# Substitutions in a minibinder against an SRPBCC family protein

The target was an SRPBCC family protein from a Gammaproteobacteria bacterium.

Target sequence, possibly one domain of the protein: MQSIRLEQELACPASAVWEIVSDVCRSDWVPMVDAIALDGDVRSFEMAGVGSIQERILEVDHDALRLRYSAISTPANIEHHLATICIVPDGDSCVLQWTTEIAPDQYADTVRGGMQLSIAELRKVLEP

Starting minibinder, 64 residues: SLAELLRRLRPIFDPEDMLYVMQPFFGGDEEALEAIEESLTDPDQAEAREIIRRYREELRAARQ

Co-folded model of the target and the binder:
């Protein structure tokens, strides 16, 4: 198991970032995904290159600005996946903190790459 | 688009192998893509090999 941690300073209020992150069906910042469907606490989507994915939304804490989720159905044999996104306010700006635990370890580089692309797309969405 | 390119590649590989194939596309790692392209020598892999070759050419053009 590996733990991947990314941090990104964003020149916008934490509330603007959280509005996007907490909308768990919003796909315009999720690479390779055109649409996300939600049924209860499970979101389902097709990811180009991967296939059909289901993730359980474990926590949406609007006070702590924390989202936690885990993949529960994937085409590849993933033994463990747990992701946490926290938005930390810093005056008129904020820091996005994204941790993903992944097993087996051999998928870590690809997961890190996807997270980096997602941060890049998020920055584009935040830029009106 | 990268998404359309990856959709074309997915059915050619097992899901676990595809996760390895995807990784160098995310960062535009031409050396890793070259290694994958060179490993695809079976005639029934010709489409996958061509997809990767064209993407590598696009990366080189964009970096000049």
């Amino acid at each position: 198991m590996q733990s991947i941690r990314l941090e990104q300073e964003l020149a916008c209020p934490a509330s603007a970032v959280w509005e996007i992150v907490s909308d768990v069906c919003r796909s315009d910042w999720v690479p390779m995904v055109d649409a996300i469907a939600l049924d209860g606490d499970v979101r389902s989507f097709e990811m180009a290159g991967v296939g059909s994915i289901q993730e359980r939304i474990l926590e949406v804490d609007h006070d702590a600005l924390r989202l936690r989720y885990s993949a529960i159905s994937t085409p590849a044999n993933i033994e463990h996946h747990l992701a946490t996104i926290c938005i930390v306010p810093d005056g008129d700006s904020c820091v996005l903190q994204w941790t993903t635990e992944i097993a087996p370890d051999q998928y870590a580089d690809t997961v890190r790459g996807g997270m980096q692309l997602s941060i890049a797309e998020l920055r584009k969405v935040l830029e009106p | 688009s990268l998404a359309e390119l990856l959709r074309r590649l997915r059915p050619i590989f097992d899901p676990e192998d595809m996760l390895y194939v995807m990784q160098p596309f995310f960062g535009g790692d031409e050396e890793a893509l070259e290694a994958i392209e060179e490993s695809l020598t079976d005639p029934d892999q010709a489409e996958a090999r061509e997809i990767i070759r064209r993407y590598r050419e696009e990366l080189r053009a964009a970096r000049q």

The site was largely nonpolar and rich in small residues. Binder helix 1 lay against target loop residues Met32, Asp34, Ala48 and Gly49 and strand residue Val50. Binder helix 2 ran from the target's Pro75 and Ala76, past Val50, to a target helix bearing Tyr107, Thr110 and Leu117.

All structures and outcomes here were computed, so experiments might show something different. Each trial was compared with the best design so far, called the parent sequence. Substitutions always refer to the binder.

## Trial 1: P15Y

P15Y, in helix 2, was predicted to bind worse and was dropped. Proline had rested against the target's Pro75 and Ala76, whereas the variant could not be placed reliably. An aromatic ring may have been too bulky beside that loop.

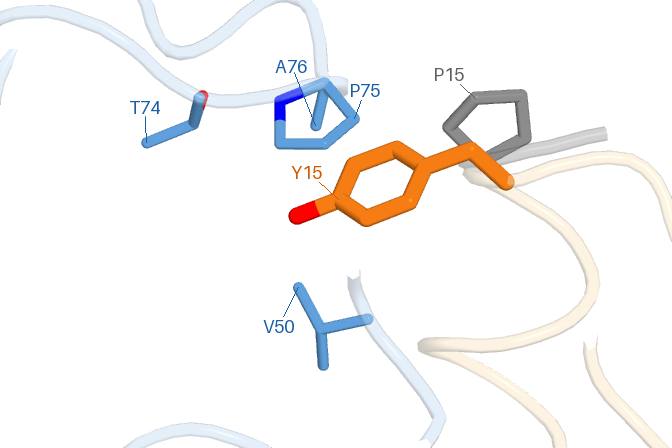
P15Y near target Pro75 and Ala76, with the old side chain gray, the new one orange and target residues blue. Only one of the repeated predictions is pictured each time, with dashes for its possible hydrogen bonds; only those that persist from model to model count as bonds in the text.

## Trial 2: R10H

R10H, in helix 1, reduced predicted binding, so the parent sequence stood. Arginine had lain along target Gly49 and Val50. The variant's position was uncertain, but the shorter, mostly neutral histidine plausibly lacked the reach to do likewise.

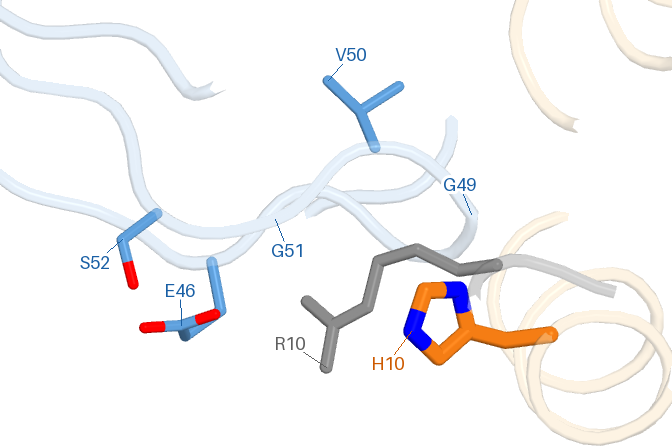
R10H beside target Gly49 and Val50.

## Trial 3: A3K/L6F

A3K/L6F, both in helix 1, was predicted to bind better and became the parent sequence. Ala3 had touched only target Met32; lysine also reached Ala48 and formed a salt bridge with Asp34. Phe6 kept leucine's contacts with target Met32 and Ala48 and added Gly49. Lysine complements an acidic side chain, and a flat ring can cover the backbone that glycine leaves exposed, so either substitution could have supplied the gain.

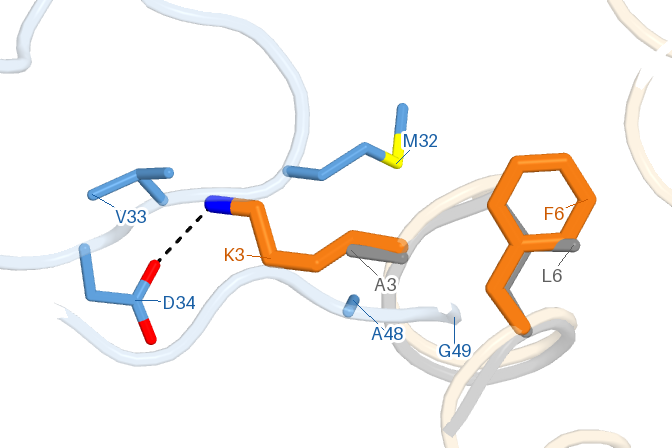
A3K/L6F with target Met32, Asp34, Ala48 and Gly49.

## Trial 4: L19F/P43E

L19F/P43E was inferior by the score and was set aside. In helix 2, Phe19 retained leucine's contact with target Tyr107 and its backbone hydrogen bond to Thr110, while adding packing against Ala76 and Thr110. Binder loop position 43 had no lasting contact either way. The contacts did not explain the loss, which might have come from crowding by the ring or from loosening the loop.

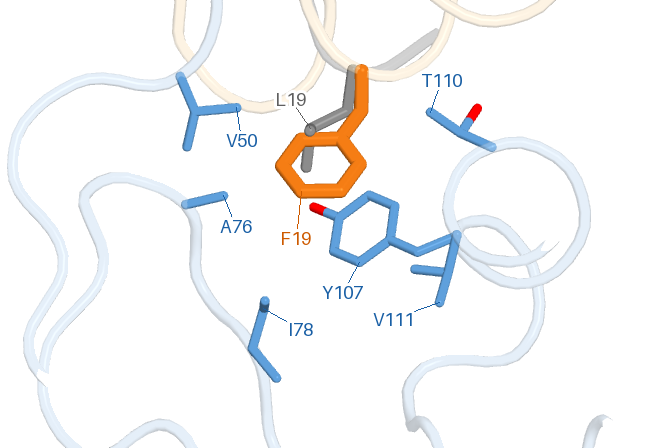
L19F among target Ala76, Tyr107 and Thr110.

## Trial 5: K3N

K3N was expected to hurt binding badly, and lysine stayed. Lys3 had touched target Met32 and Ala48 and paired with Asp34; with asparagine, no dependable arrangement emerged. Losing both length and positive charge probably broke that pairing.

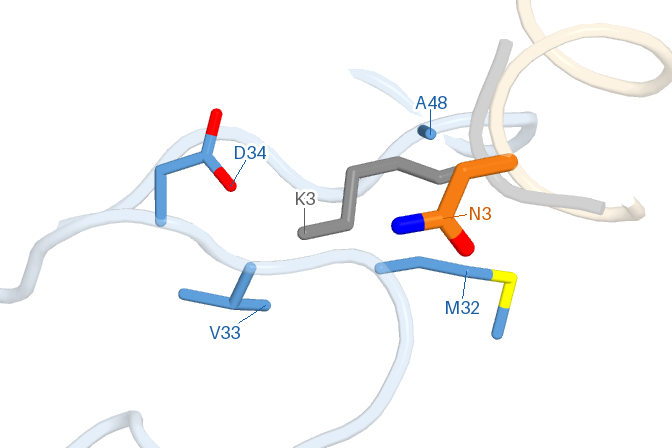
K3N near target Met32, Asp34 and Ala48.

## Trial 6: M22E

Predicted binding was sharply reduced by M22E, which was rejected. From helix 2, methionine had covered target Gly49 and Val50. The variant found no convincing fit, perhaps because burying glutamate there would strip water from its charge without offering a partner.

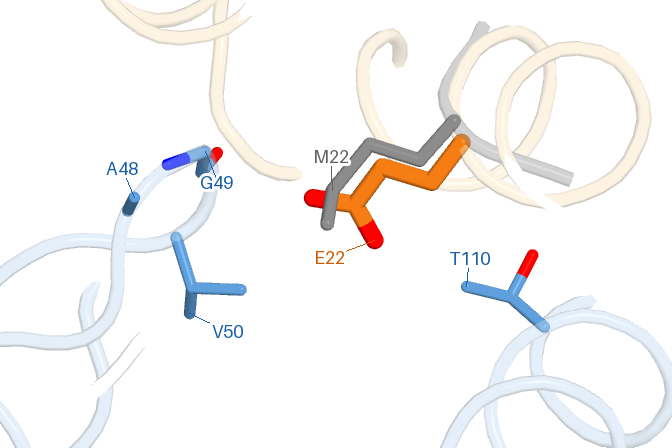
M22E overlaid on the earlier design's pose, near target Gly49 and Val50.

## Trial 7: L2I/M18F

L2I/M18F was predicted to bind far worse and was discarded. Leu2 in helix 1 had met target Met32, and Met18 in helix 2 had met target Gly49. The new contacts were uncertain. Either isoleucine's branching near the backbone or phenylalanine's rigid bulk could have disturbed the fit.

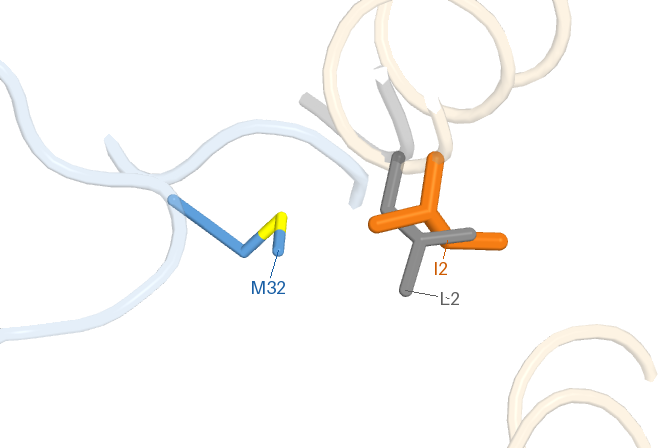
L2I overlaid on the earlier design's pose, beside target Met32.

## Trial 8: L19S/F26L

By the score, L19S/F26L was far inferior, leaving the parent sequence in place. Leu19 had leaned on target Tyr107, and Phe26 on target Thr110, Gly113 and Leu117. No reliable complex emerged. Shrinking both side chains may have left helix 2 too little nonpolar surface against the target helix.

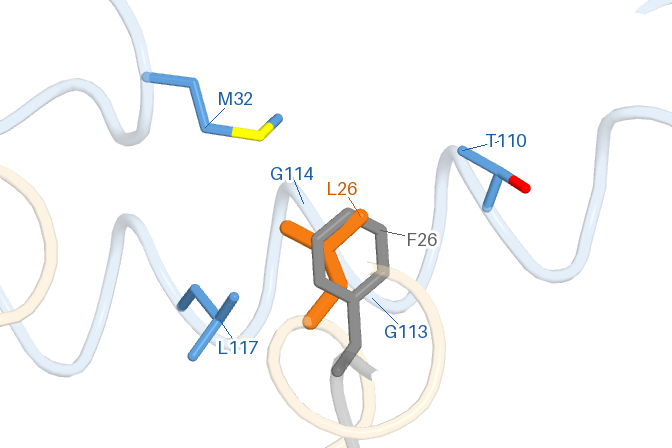
F26L facing target Thr110, Gly113 and Leu117.

## Trial 9: M18Q/Q23N

M18Q/Q23N greatly reduced predicted binding and was not kept. Met18 had contacted target Gly49, and Gln23, also in helix 2, had contacted target Asp109 and Thr110. The variant's placement was unresolved. Added polarity at position 18, shorter reach at 23, or both may have been responsible.

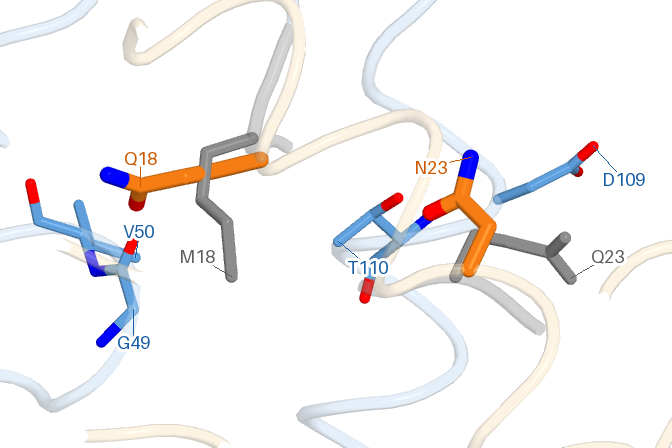
M18Q/Q23N overlaid on the earlier design's pose, with target Gly49, Asp109 and Thr110.

## Trial 10: F6W/R10F

F6W/R10F was expected to hurt binding severely and was dropped. Phe6 had covered target Met32, Ala48 and Gly49, while Arg10 had lain along target Gly49 and Val50, hydrogen bonding to the latter's backbone. The variant could not be positioned with confidence. Phenylalanine's side chain cannot donate that bond, and tryptophan may have been oversized, but their effects were not separated.

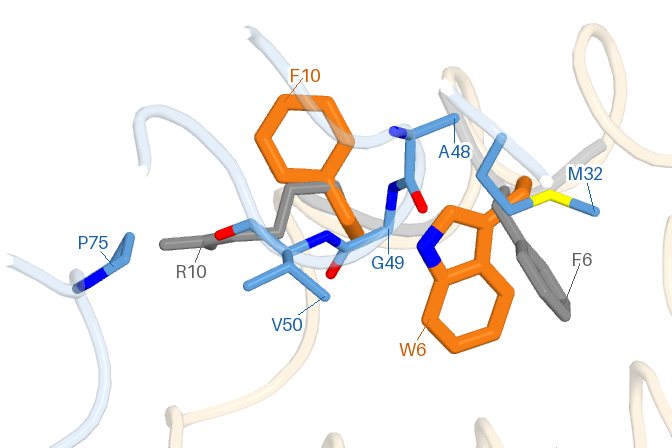
F6W/R10F overlaid on the earlier design's pose, with target Met32, Ala48, Gly49 and Val50.

## Trial 11: P15I

P15I improved predicted binding and joined A3K/L6F in the parent sequence. Isoleucine kept proline's contacts with target Pro75 and Ala76 and also reached Val50. A compact, branched side chain apparently bridged loop and strand where tyrosine had not fitted. Nearby, binder Glu16 exchanged its contact with target Ala76 and its hydrogen bond to the Asn77 backbone for a hydrogen bond to Tyr107. Binder Gln23 gained one to target Thr110.

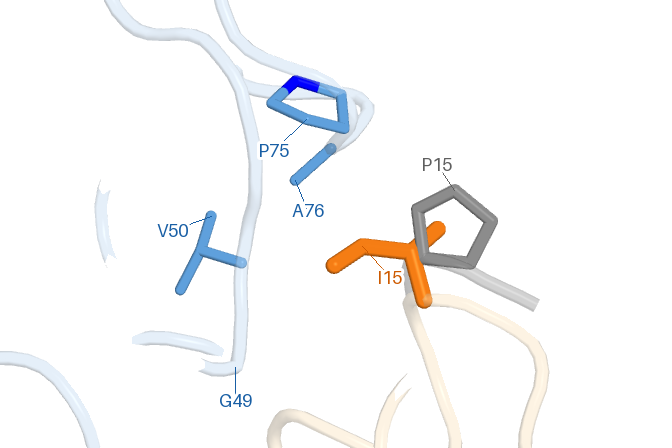
P15I with target Val50, Pro75 and Ala76.

## Trial 12: E16D/F26M

E16D/F26M, both in helix 2, was superior by the score and was carried forward. Glu16 had packed against target Tyr107 and hydrogen bonded to it and Gln106; aspartate kept only the Tyr107 bond. Met26, like phenylalanine, touched target Thr110, Gly113 and Leu117, while binder Leu19 gained packing against Thr110. Flexible methionine may have let the helices settle together, though the contacts did not clearly explain the gain or credit either substitution.

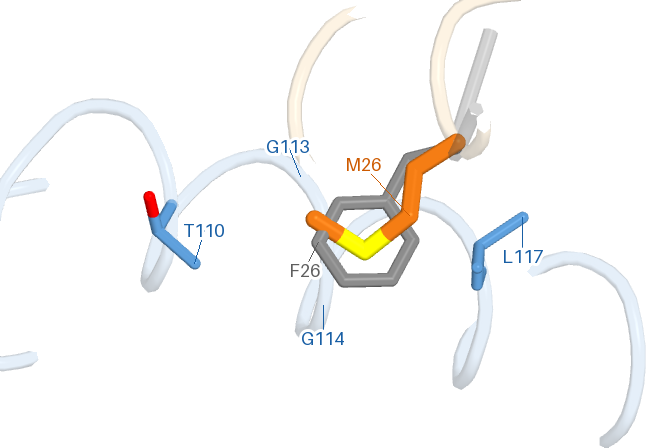
F26M against target Thr110, Gly113 and Leu117.

## Trial 13: L2Y/D16G

L2Y/D16G was predicted to bind much worse and was rejected. Leu2 had touched target Met32 and Asp16 had bonded to target Tyr107, but the variant had no trustworthy placement. Tyrosine may have crowded the first contact, while glycine removed a hydrogen bonding side chain and may have loosened helix 2.

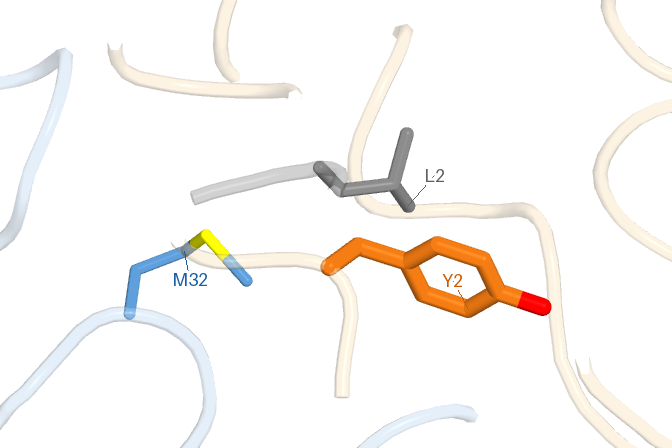
L2Y next to target Met32.

## Trial 14: K3N

K3N, now in the updated parent sequence, reduced predicted binding and was again dropped. Asparagine still touched target Met32 and Ala48 and hydrogen bonded to the Met32 backbone, but the Asp34 salt bridge disappeared. Binder Leu2 and Arg10 also lost their packing against target Met32 and Val50, respectively. The new bond apparently could not offset these losses.

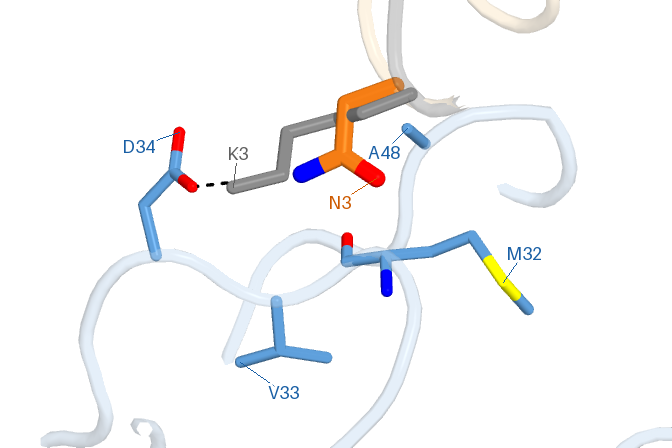
K3N alongside target Met32, Asp34 and Ala48.

## Trial 15: I15L/D16G

I15L/D16G was far inferior by the score and was discarded. Leu15 kept target Pro75 and Ala76 but lost Val50, and Gly16 made no stable contact in place of the bond to target Tyr107. Binder Met26 gained target Met32, but binder Phe6 lost target Gly49, and binder Arg10 lost both its packing and its hydrogen bond with target Val50. This suggested a shift across both helices. D16G had now appeared in two poor pairs, though never alone.

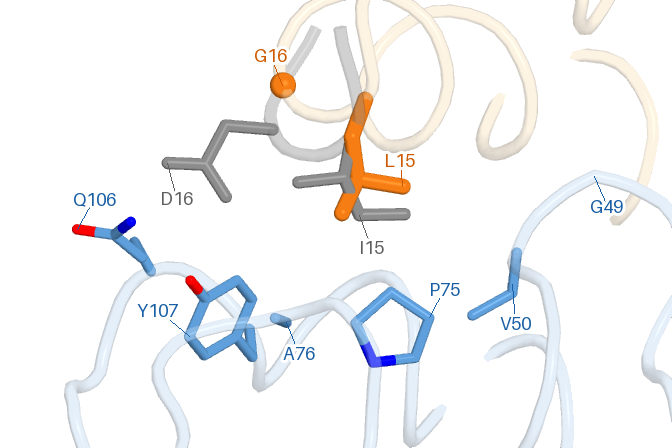
I15L/D16G with target Val50, Pro75, Ala76 and Tyr107.

## Trial 16: M18Q

M18Q alone greatly reduced predicted binding, so methionine remained. Met18 had rested on target Gly49, and the variant had no well-defined fit. Glutamine is similar in length, which suggested that its polar amide was the problem. This substitution could have accounted for trial 9, leaving the effect of Q23N unknown.

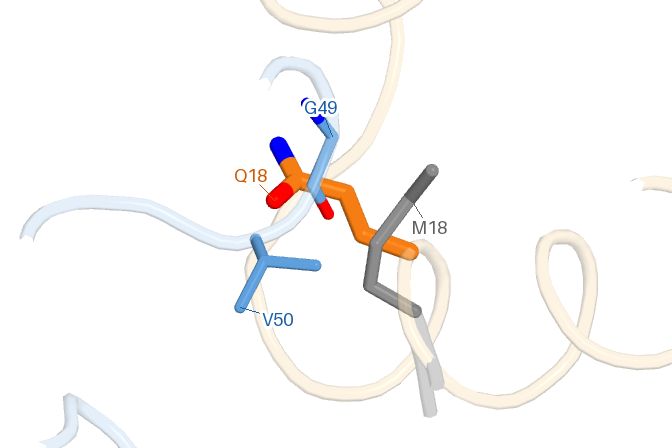
M18Q overlaid on the earlier design's pose, near target Gly49 and Val50.

## A3K/L6F/P15I/E16D/F26M

The best design came from trial 12 and carried these five substitutions. It was predicted to bind far better than the start, with a confidently modelled interface.

Final sequence: SLKELFRRLRPIFDIDDMLYVMQPFMGGDEEALEAIEESLTDPDQAEAREIIRRYREELRAARQ

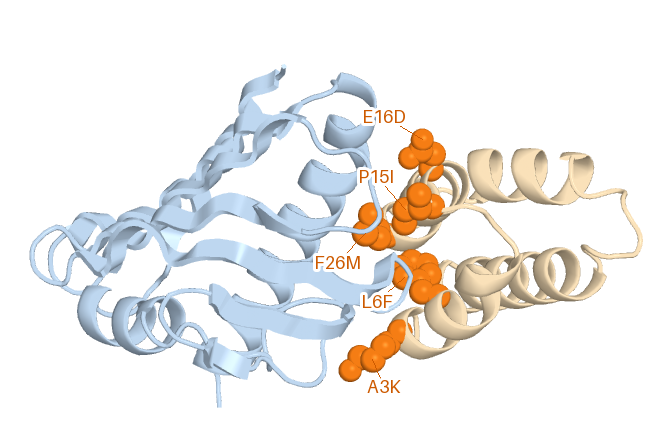
The final complex, with the target pale blue, the binder pale orange and side chains that differ from the start as orange spheres.

## What the target wanted from a binder

On binder helix 1, the predictions favored Lys3 and the unvaried Arg7 pairing with target Asp34, and nonpolar Leu2 and Phe6 against target Met32. They also favored the long Arg10, which reached the backbone of target Val50.

On helix 2, they favored branched Ile15 between target Val50 and Pro75, and flexible, nonpolar Met18 and Met22 over target Gly49. Binder Asp16 and Gln23 supplied hydrogen bonds to the target helix, while Leu19 and Met26 packed along it. Preferences at positions 2, 6, 16, 19, 23 and 26 were less certain, resting only on paired substitutions.

The predictions argued most clearly against replacing Lys3 with a short neutral residue, shortening Arg10, or placing tyrosine at 15 or polar side chains at 18 and 22. More tentatively, they disfavored glycine at 16.